# Side-chain replacements in a minibinder for a Fusobacterium protein

The target was a helix-turn-helix domain-containing protein from Fusobacterium.

Target sequence: MYSKDLLELLFFEFYTKNEYIRTKLNISRQTATSYLKQLEEVGILSSEKIGKEIIYKNISLFKIAEN

Starting minibinder: SSAPLISLIKMIAKNFTAFLELKYADSSEEKKKKLKKVKKNIRKGIAKIIKKIEEAEEEEEEEDEEANDAVVASAFSSLNSTFTAAIKALQ

Folding the sequences together gives this model.
């Protein structure tokens, strides 16, 4: 059965940590941090601290859903 | 090399486009026509962003790899502008 909630979860797969970006793109920790910070500054991602981890989410998808 | 930057941009654009397809899957034919145009415009915007990154890479020849911070910032700003235009066109 096709579920809208499941598809929304799949699109949140870009919720990510520095480690995921480093592994997926094979880049240094410093480069991954720079990219994530700049994506947040332009408004494409937002960050949330959960425990010791910083999680980034694709905010453009959320804006489409609310606007 | 700029390959990781380009890969990241492609990943973000793919996720954005897939979300638009799902959000508008049950929409009217008018909205589906707009979605087709929006998807085309996203692809064109991404291609322009990638071309600018590749042109900057040729000029700098930094094989060891950080895309210039100005190039990265410009690419992400252009990506955000592309997404913003898409959102406005579908509203």
């Amino acid at each position: 059965m096709y579920s809208k909630d499941l598809l929304e979860l799949l699109f949140f797969e870009f919720y990510t940590k520095n480690e995921y970006i480093r592994t997926k793109l094979n880049i240094s920790r410093q480069t991954a941090t720079s990219y994530l910070k700049q994506l947040e500054e332009v408004g494409i991602l937002s960050s949330e601290k959960i425990g010791k981890e910083i999680i980034y989410k694709n905010i453009s998808l959320f804006k489409i859903a609310e606007n | 090399s700029s390959a990781p930057l380009i890969s990241l941009i492609k990943m973000i654009a793919k996720n954005f486009t897939a979300f638009l397809e799902l959000k508008y899957a049950d929409s009217s034919e008018e909205k589906k026509k707009k979605l087709k145009k929006v998807k085309k415009n996203i692809r064109k915007g991404i291609a322009k962003i990638i071309k600018k990154i590749e042109e900057a890479e040729e000029e700098e020849e930094e094989e060891d790899e950080e895309a210039n911070d100005a190039v990265v910032a410009s690419a992400f700003s252009s990506l955000n502008s592309t997404f913003t235009a898409a959102i406005k066109a579908l509203q």

All structures and binding effects described here were predicted by computation, not measured in experiments.

## Design 1: positions 76 and 79

The binder's Phe76 was changed to Asn, and Leu79 to Ile. Phe76 had rested against target Tyr35, Gln38, Leu39 and Val42, and Leu79 against target Ile44.

The modelled interaction became much weaker, so the starting design remained the incumbent, the best so far. No reliable binding arrangement emerged. A small polar amide probably suited this largely hydrophobic patch poorly, though Ile79 may have contributed.

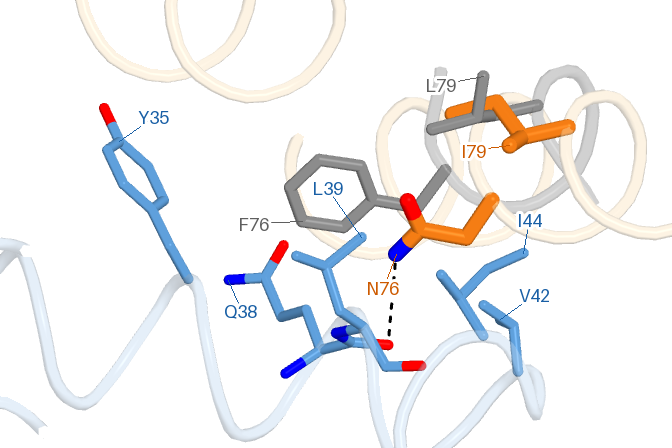
Binder Phe76 to Asn and Leu79 to Ile, with old side chains gray, new ones orange, and target Tyr35, Gln38, Leu39, Val42 and Ile44 blue. In every panel, a dashed line is a polar contact in that particular model; the description keeps to bonds found in a majority of the models.

## Design 2: positions 4 and 67

Two acidic residues entered the binder: Pro4 to Asp and Ala67 to Asp. Pro4 had touched target Ile27, while Ala67 had no consistent partner.

The predicted interaction weakened sharply, and the binder could not be placed with confidence. A charge beside hydrophobic Ile27 of the target may have been costly, but neither replacement was tested alone.

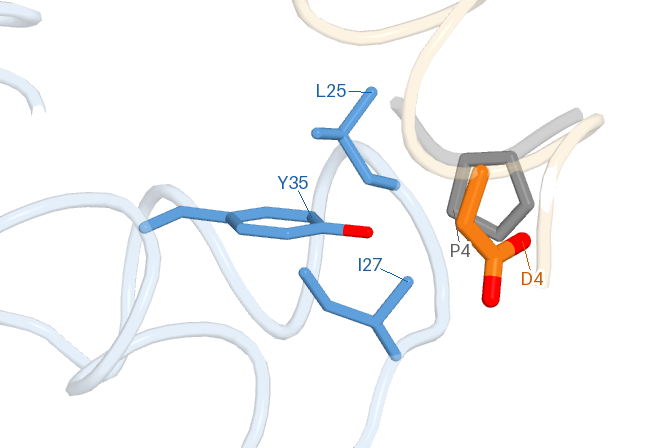
Binder Pro4 to Asp, near target Leu25, Ile27 and Tyr35.

## Design 3: positions 7 and 19

This design combined Ser7 to Asn with Phe19 to Met. Binder Ser7 had grazed target Leu25, and Phe19 had lain against target Leu61, Ile64 and Ala65.

Modelled strength was essentially unchanged, and the incumbent stayed. Asn7 kept the glancing contact, Met19 met target Leu10 and Leu61, and binder Phe16 lost target Leu61. Flexible methionine apparently traded one set of hydrophobic contacts for another of similar worth.

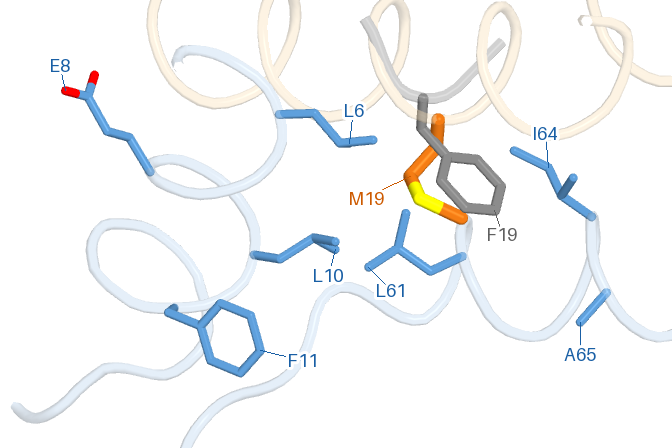
Binder Phe19 to Met, among target residues including Leu10, Leu61, Ile64 and Ala65.

## Design 4: positions 4 and 16

Next came Pro4 to Tyr and Phe16 to His in the binder. The proline had contacted target Ile27, and the phenylalanine had covered target Ser60, Leu61 and Ile64.

A far weaker modelled interaction resulted, without a dependable structure of the complex. Histidine may have been too polar for the target's leucine and isoleucine, or tyrosine too bulky for the proline's site.

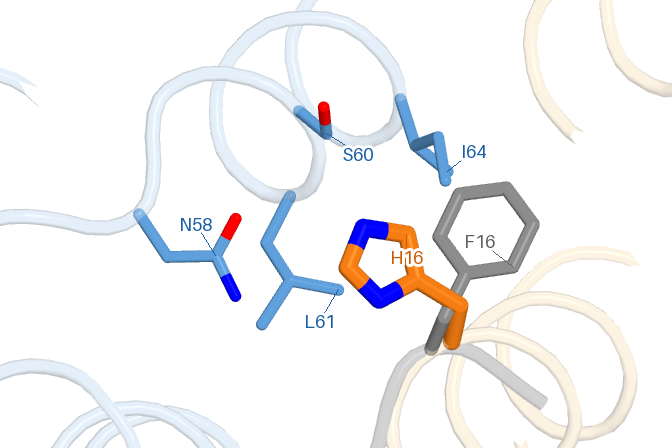
Binder Phe16 to His, with target Asn58, Ser60, Leu61 and Ile64.

## Design 5: positions 5 and 80

The binder replacements were Leu5 to Met and Asn80 to Val. Leu5 had leaned on target Tyr35. Asn80 had touched target Val42 and Ile44 and hydrogen-bonded to the backbone of that valine.

Together they greatly weakened the predicted interaction and left the binder's placement uncertain. A valine side chain cannot form hydrogen bonds, so losing the link to the target backbone was a plausible cause.

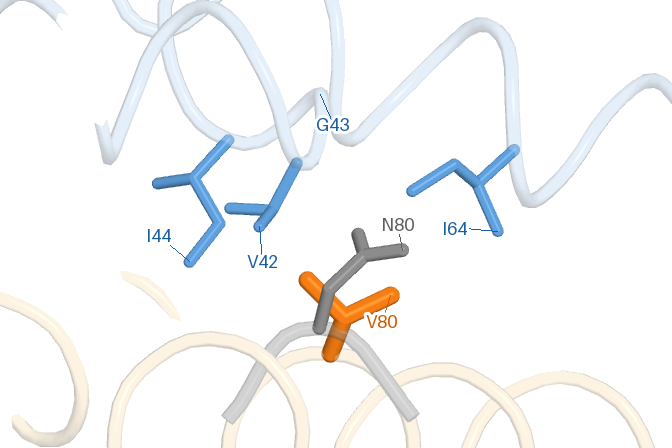
Binder Asn80 to Val, beside target Val42, Gly43, Ile44 and Ile64.

## Design 6: positions 76 and 84

In the binder's third helix, Phe76 to Leu was paired with Thr84 to Asn. Phe76 had contacted target Tyr35, Gln38, Leu39 and Val42, whereas Thr84 had made no lasting contact.

The modelled interaction grew much stronger, and this design became the incumbent. Leu76 gave up target Tyr35 but kept the other partners. Asn84 hydrogen-bonded to target Lys63, and binder Ile87 gained contact with that lysine and a backbone hydrogen bond to target Asn67. Leucine may have let the helix settle better while staying hydrophobic, but its share could not be separated from that of Asn84.

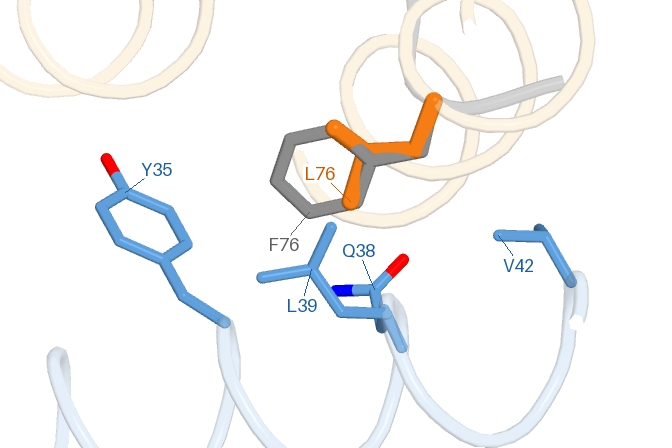
Binder Phe76 to Leu, facing target Tyr35, Gln38, Leu39 and Val42.

## Design 7: positions 72 and 73

With Leu76 and Asn84 carried forward, the binder received Val72 to Thr and Ala73 to Lys. Val72 had touched target Tyr35 and Gln38, and the backbone of Ala73 had hydrogen-bonded to that glutamine.

The predicted interaction strengthened, making this the new incumbent. Those contacts survived, and Lys73 added a salt bridge to target Glu41. The charge pairing probably helped, perhaps alongside Thr72. Elsewhere, binder Asn15 and Ile87 lost hydrogen bonds to target Glu13 and Asn67 respectively, and binder Phe19 lost contact with target Leu10.

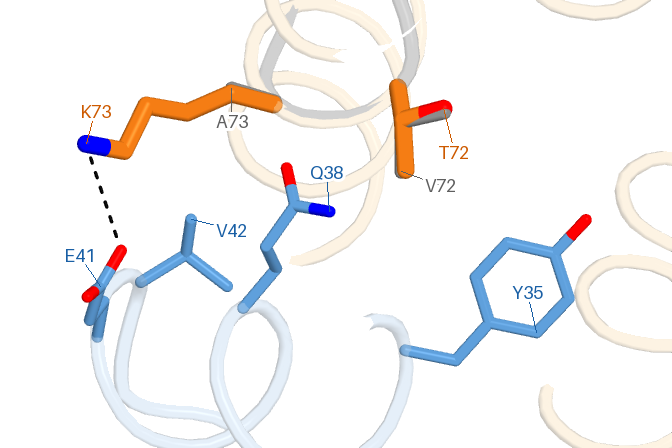
Binder Val72 to Thr and Ala73 to Lys, with target Tyr35, Gln38, Glu41 and Val42.

## Design 8: positions 8 and 84

The incumbent, now also carrying Thr72 and Lys73, underwent Leu8 to Arg and Asn84 to Val. Leu8 had nestled among target Leu25, Tyr35 and Leu39, and Asn84 had hydrogen-bonded to target Lys63.

The modelled interaction turned far weaker, and no trustworthy arrangement was found. Arginine presumably brought charge into a hydrophobic site, while valine removed a hydrogen-bonding group. Either could have mattered.

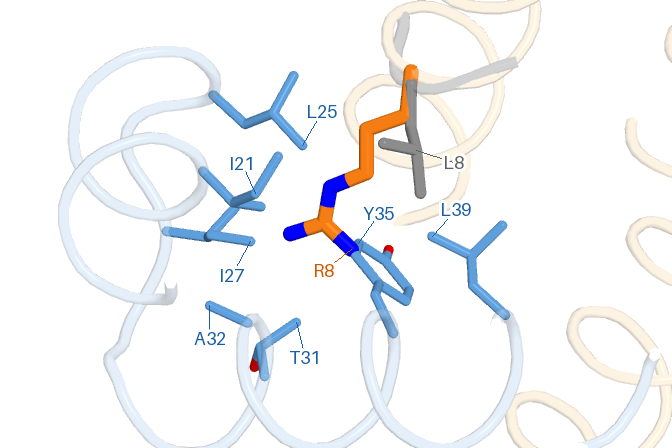
Binder Leu8 to Arg, superimposed on the earlier design's pose, near target Leu25, Tyr35 and Leu39.

## Design 9: positions 7 and 12

Ser7 to Arg accompanied Ile12 to Leu in the binder's first helix. The serine had only brushed target Leu25, and the isoleucine had sat against target Leu39.

The predicted interaction was weaker than the incumbent's. Yet Arg7 hydrogen-bonded to the backbone of target Leu25, and Leu12 kept target Leu39. Binder Asn15, Phe19 and Leu22 even gained contacts with target Glu13, Leu10 and Leu6 respectively. The contacts did not explain the decline.

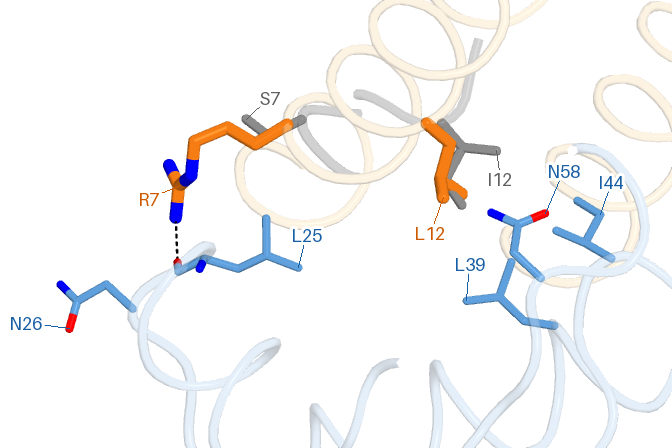
Binder Ile12 to Leu and Ser7 to Arg, with target residues including Leu25, Asn26 and Leu39.

## Design 10: positions 19 and 79

Two binder side chains were enlarged: Phe19 to Trp and Leu79 to Phe. In the incumbent, Phe19 lay against target Phe14, Leu61, Ile64 and Ala65, and Leu79 against target Ile44.

This made the modelled interaction much weaker and left the binding geometry unresolved. Both residues were still hydrophobic, which suggested that at least one site lacked room for the added bulk.

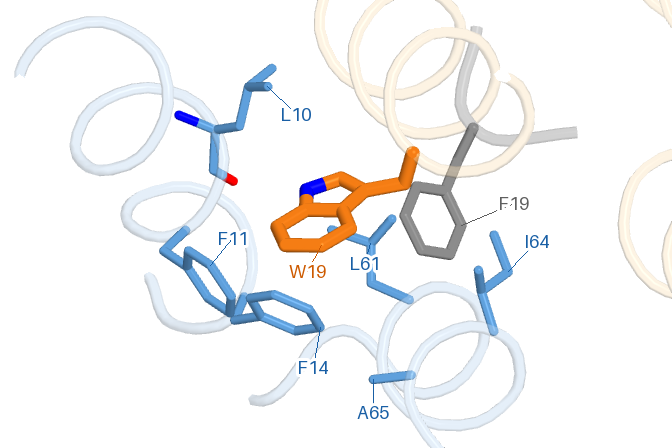
Binder Phe19 to Trp, among target Leu10, Phe11, Phe14, Leu61, Ile64 and Ala65.

## Design 11: positions 8 and 15

The binder took Leu8 to Ile and Asn15 to Thr. Leu8 had reached target Leu25, Tyr35 and Leu39, while Asn15 had skimmed target Glu13 and Leu61.

The computed interaction weakened greatly. Ile8 no longer reached target Leu39, although Thr15 engaged both its neighbours more fully and hydrogen-bonded to target Glu13. Isoleucine and threonine branch close to the backbone, which may have compromised the fit or the helix.

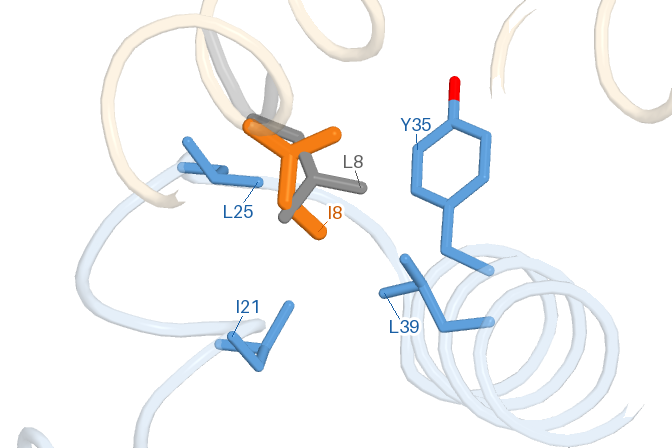
Binder Leu8 to Ile, beside target Ile21, Leu25, Tyr35 and Leu39.

## Design 12: positions 20 and 23

Here the binder replacements were Leu20 to Trp and Lys23 to Gln. Both original residues had rested on target Ile64, and Lys23 had also hydrogen-bonded to the backbone of target Ala65.

The outcome was a much weaker modelled interaction. Trp20 held on to target Ile64, but Gln23 scarcely reached it and lacked the hydrogen bond. The binder shifted, parting its Leu5, Leu8 and Phe16 from target Tyr35, Leu25 and Leu61 respectively. Extra bulk or the lost bond may have displaced the first helix.

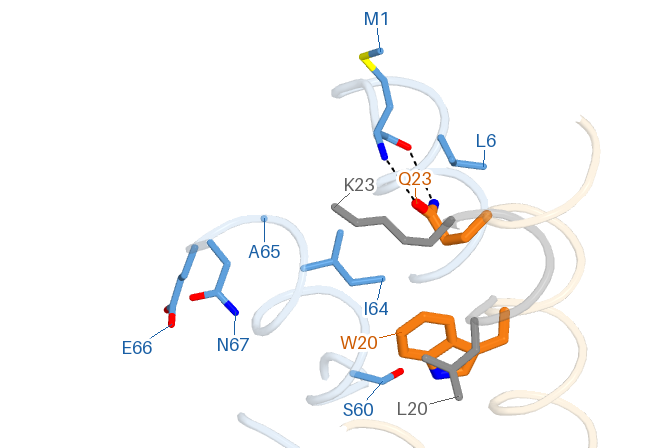
Binder Lys23 to Gln and Leu20 to Trp, near target residues including Ile64 and Ala65.

## Design 13: positions 76 and 80

Leu76 to Phe restored a starting binder residue, alongside Asn80 to Asp. Leu76 had touched target Gln38, Leu39 and Val42. Asn80 had contacted target Val42 and Ile44, hydrogen-bonding to the former's backbone.

The predicted interaction became far weaker. Phe76 regained target Tyr35, but Asp80 retained only target Ile44, and binder Lys73 lost its salt bridge. Charged aspartate cannot donate a hydrogen bond to a backbone carbonyl, which probably hurt, and the larger ring may have added to the cost.

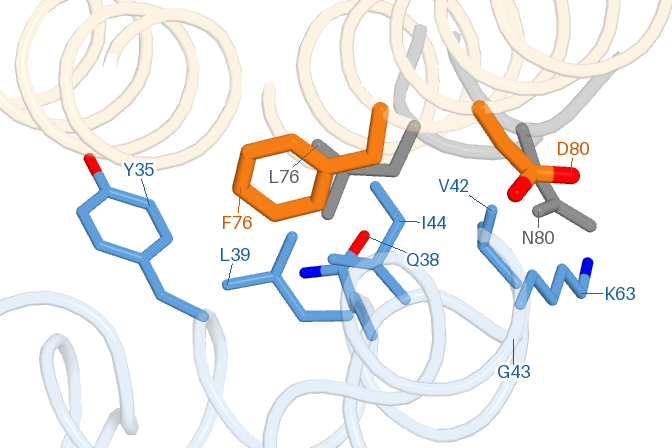
Binder Leu76 to Phe and Asn80 to Asp, with target residues including Tyr35, Val42 and Ile44.

## Design 14: positions 80 and 83

Asn80 to Gln was combined with Phe83 to Gly. Binder Asn80 had bonded to the backbone of target Val42 and touched target Ile44, while Phe83 had covered target Ser60.

In the model, the interaction weakened steeply. Gln80 touched only target Ile44, and Gly83 grazed target Leu61. Binder Phe19, Leu20 and Ile87 lost target Phe14, Ile64 and Lys63 respectively. Glutamine was perhaps too long for the backbone bond, while glycine removed packing surface and may have loosened the helix.

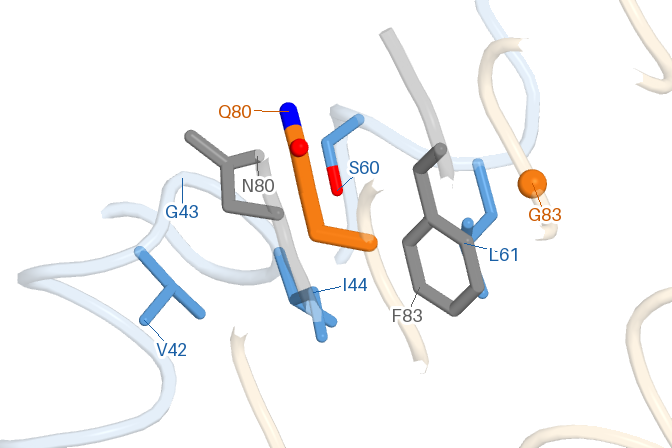
Binder Asn80 to Gln and Phe83 to Gly, with target Val42, Gly43, Ile44, Ser60 and Leu61.

## Design 15: positions 24 and 73

This design introduced Tyr24 to Arg and Lys73 to Gln. Binder Tyr24 had made marginal contact with target Asn67, and Lys73 had paired with target Glu41 while its backbone bonded to target Gln38.

A much weaker predicted interaction followed. Arg24 found no stable partner, and Gln73 kept only the backbone bond, although binder Lys23 gained packing against target Ala65. The missing salt bridge was a likely contributor, but an effect of Arg24 could not be excluded.

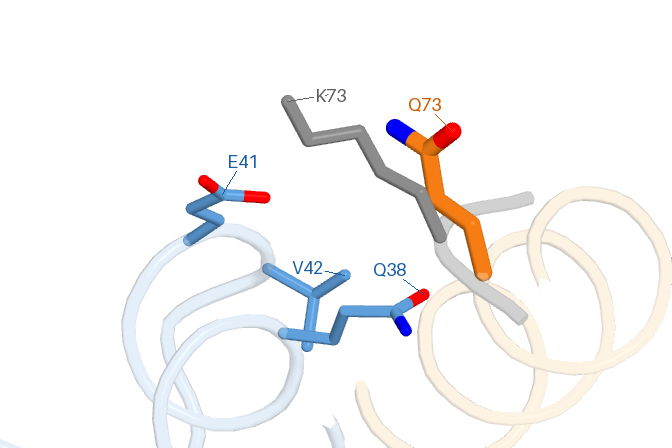
Binder Lys73 to Gln, facing target Gln38, Glu41 and Val42.

## Design 16: positions 8 and 72

Aromatic rings entered the binder through Leu8 to Phe and Thr72 to Tyr. The leucine had contacted target Leu25, Tyr35 and Leu39, and the threonine target Tyr35 and Gln38.

The modelled interaction came out far weaker, with no credible placement of the binder. Since both positions bordered target Tyr35, the rings may have crowded it.

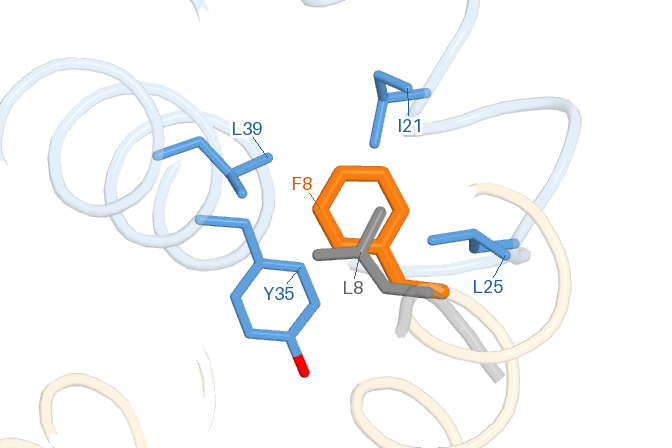
Binder Leu8 to Phe, near target Ile21, Leu25, Tyr35 and Leu39.

## Design 17: positions 7 and 72

Ser7 to Ala was joined by the reversion Thr72 to Val. Binder Ser7 had lightly touched target Leu25, and Thr72 had met target Tyr35 and Gln38.

The predicted interaction got weaker. Ala7 remained peripheral, and Val72 kept only target Gln38. Binder Lys23 lost its hydrogen bond to target Ala65, and binder Asn80 its packing against target Val42. This hinted that threonine suited position 72 better, though the alanine prevented a clean comparison.

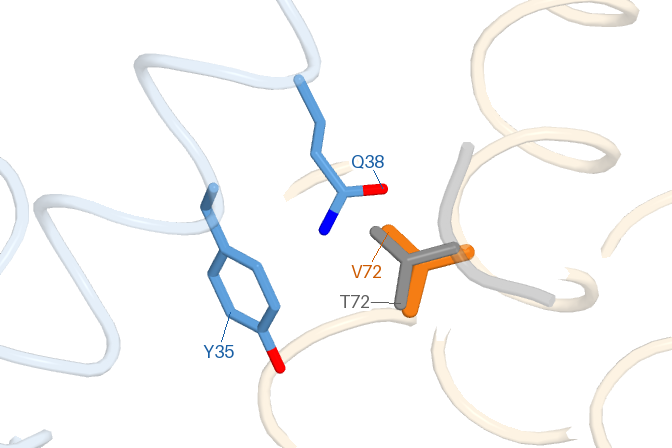
Binder Thr72 to Val, beside target Tyr35 and Gln38.

## Design 18: positions 15 and 76

The binder received Asn15 to Gln and Leu76 to Val. Asn15 had just reached target Glu13 and Leu61, and Leu76 had lain on target Gln38, Leu39 and Val42.

The pair left the modelled interaction much weaker. Gln15 contacted target Leu10 and Phe14, hydrogen-bonding to the former's backbone, while Val76 lost target Gln38. Target Phe14 exchanged binder Phe19 for Ile12, binder Phe83 left target Ser60, and the salt bridge disappeared. Valine may have been too short, or glutamine may have disturbed the surrounding packing.

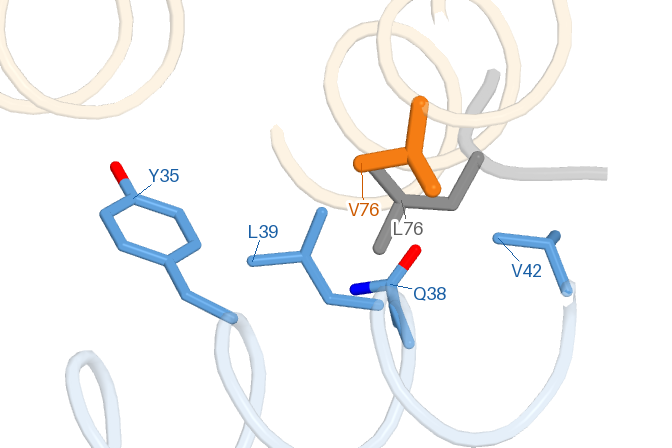
Binder Leu76 to Val, with target Tyr35, Gln38, Leu39 and Val42.

## What this target wanted from a binder

Design 7 was the best overall, with a much stronger modelled interaction than the starting design and a confidently predicted interface. It carried Val72 to Thr, Ala73 to Lys, Phe76 to Leu and Thr84 to Asn.

Final sequence: SSAPLISLIKMIAKNFTAFLELKYADSSEEKKKKLKKVKKNIRKGIAKIIKKIEEAEEEEEEEDEEANDAVTKSALSSLNSTFNAAIKALQ

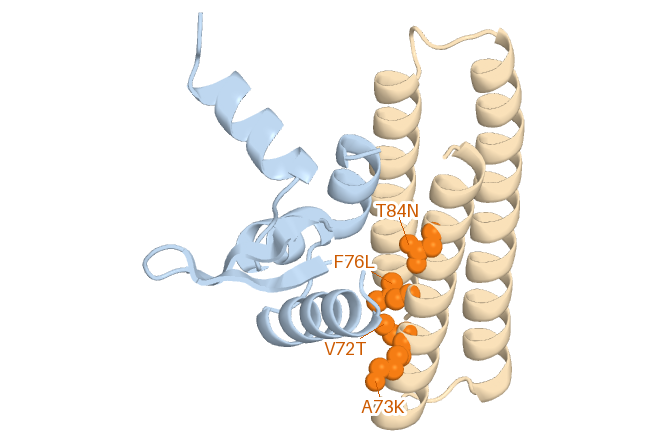
The final complex, with the target pale blue, the binder pale orange and the side chains that differ from the start as orange spheres.

Because replacements came in pairs, preferences at single positions remained inferences. On the binder's first helix, the predictions favored a hydrophobic face: leucine at 8 against target Leu25, Tyr35 and Leu39, isoleucine at 12, and Phe16, Phe19 and Leu20 around target Leu61 and Ile64. Methionine appeared tolerable at 19, and lysine at 23 supplied a hydrogen bond to the target backbone.

On the third helix, they favored medium-sized leucines at 76 and 79, flanked by polar residues: threonine at 72, lysine at 73 opposite target Glu41, asparagine at 80 for the backbone of target Val42, and asparagine at 84 for target Lys63.

The predictions disfavored designs with polar or charged groups at binder positions 8, 16 or 76, larger rings at 8, 19, 20, 72 or 79, branching near the backbone at 8 or 76, loss of the salt bridge, or any tested substitute for binder Asn80.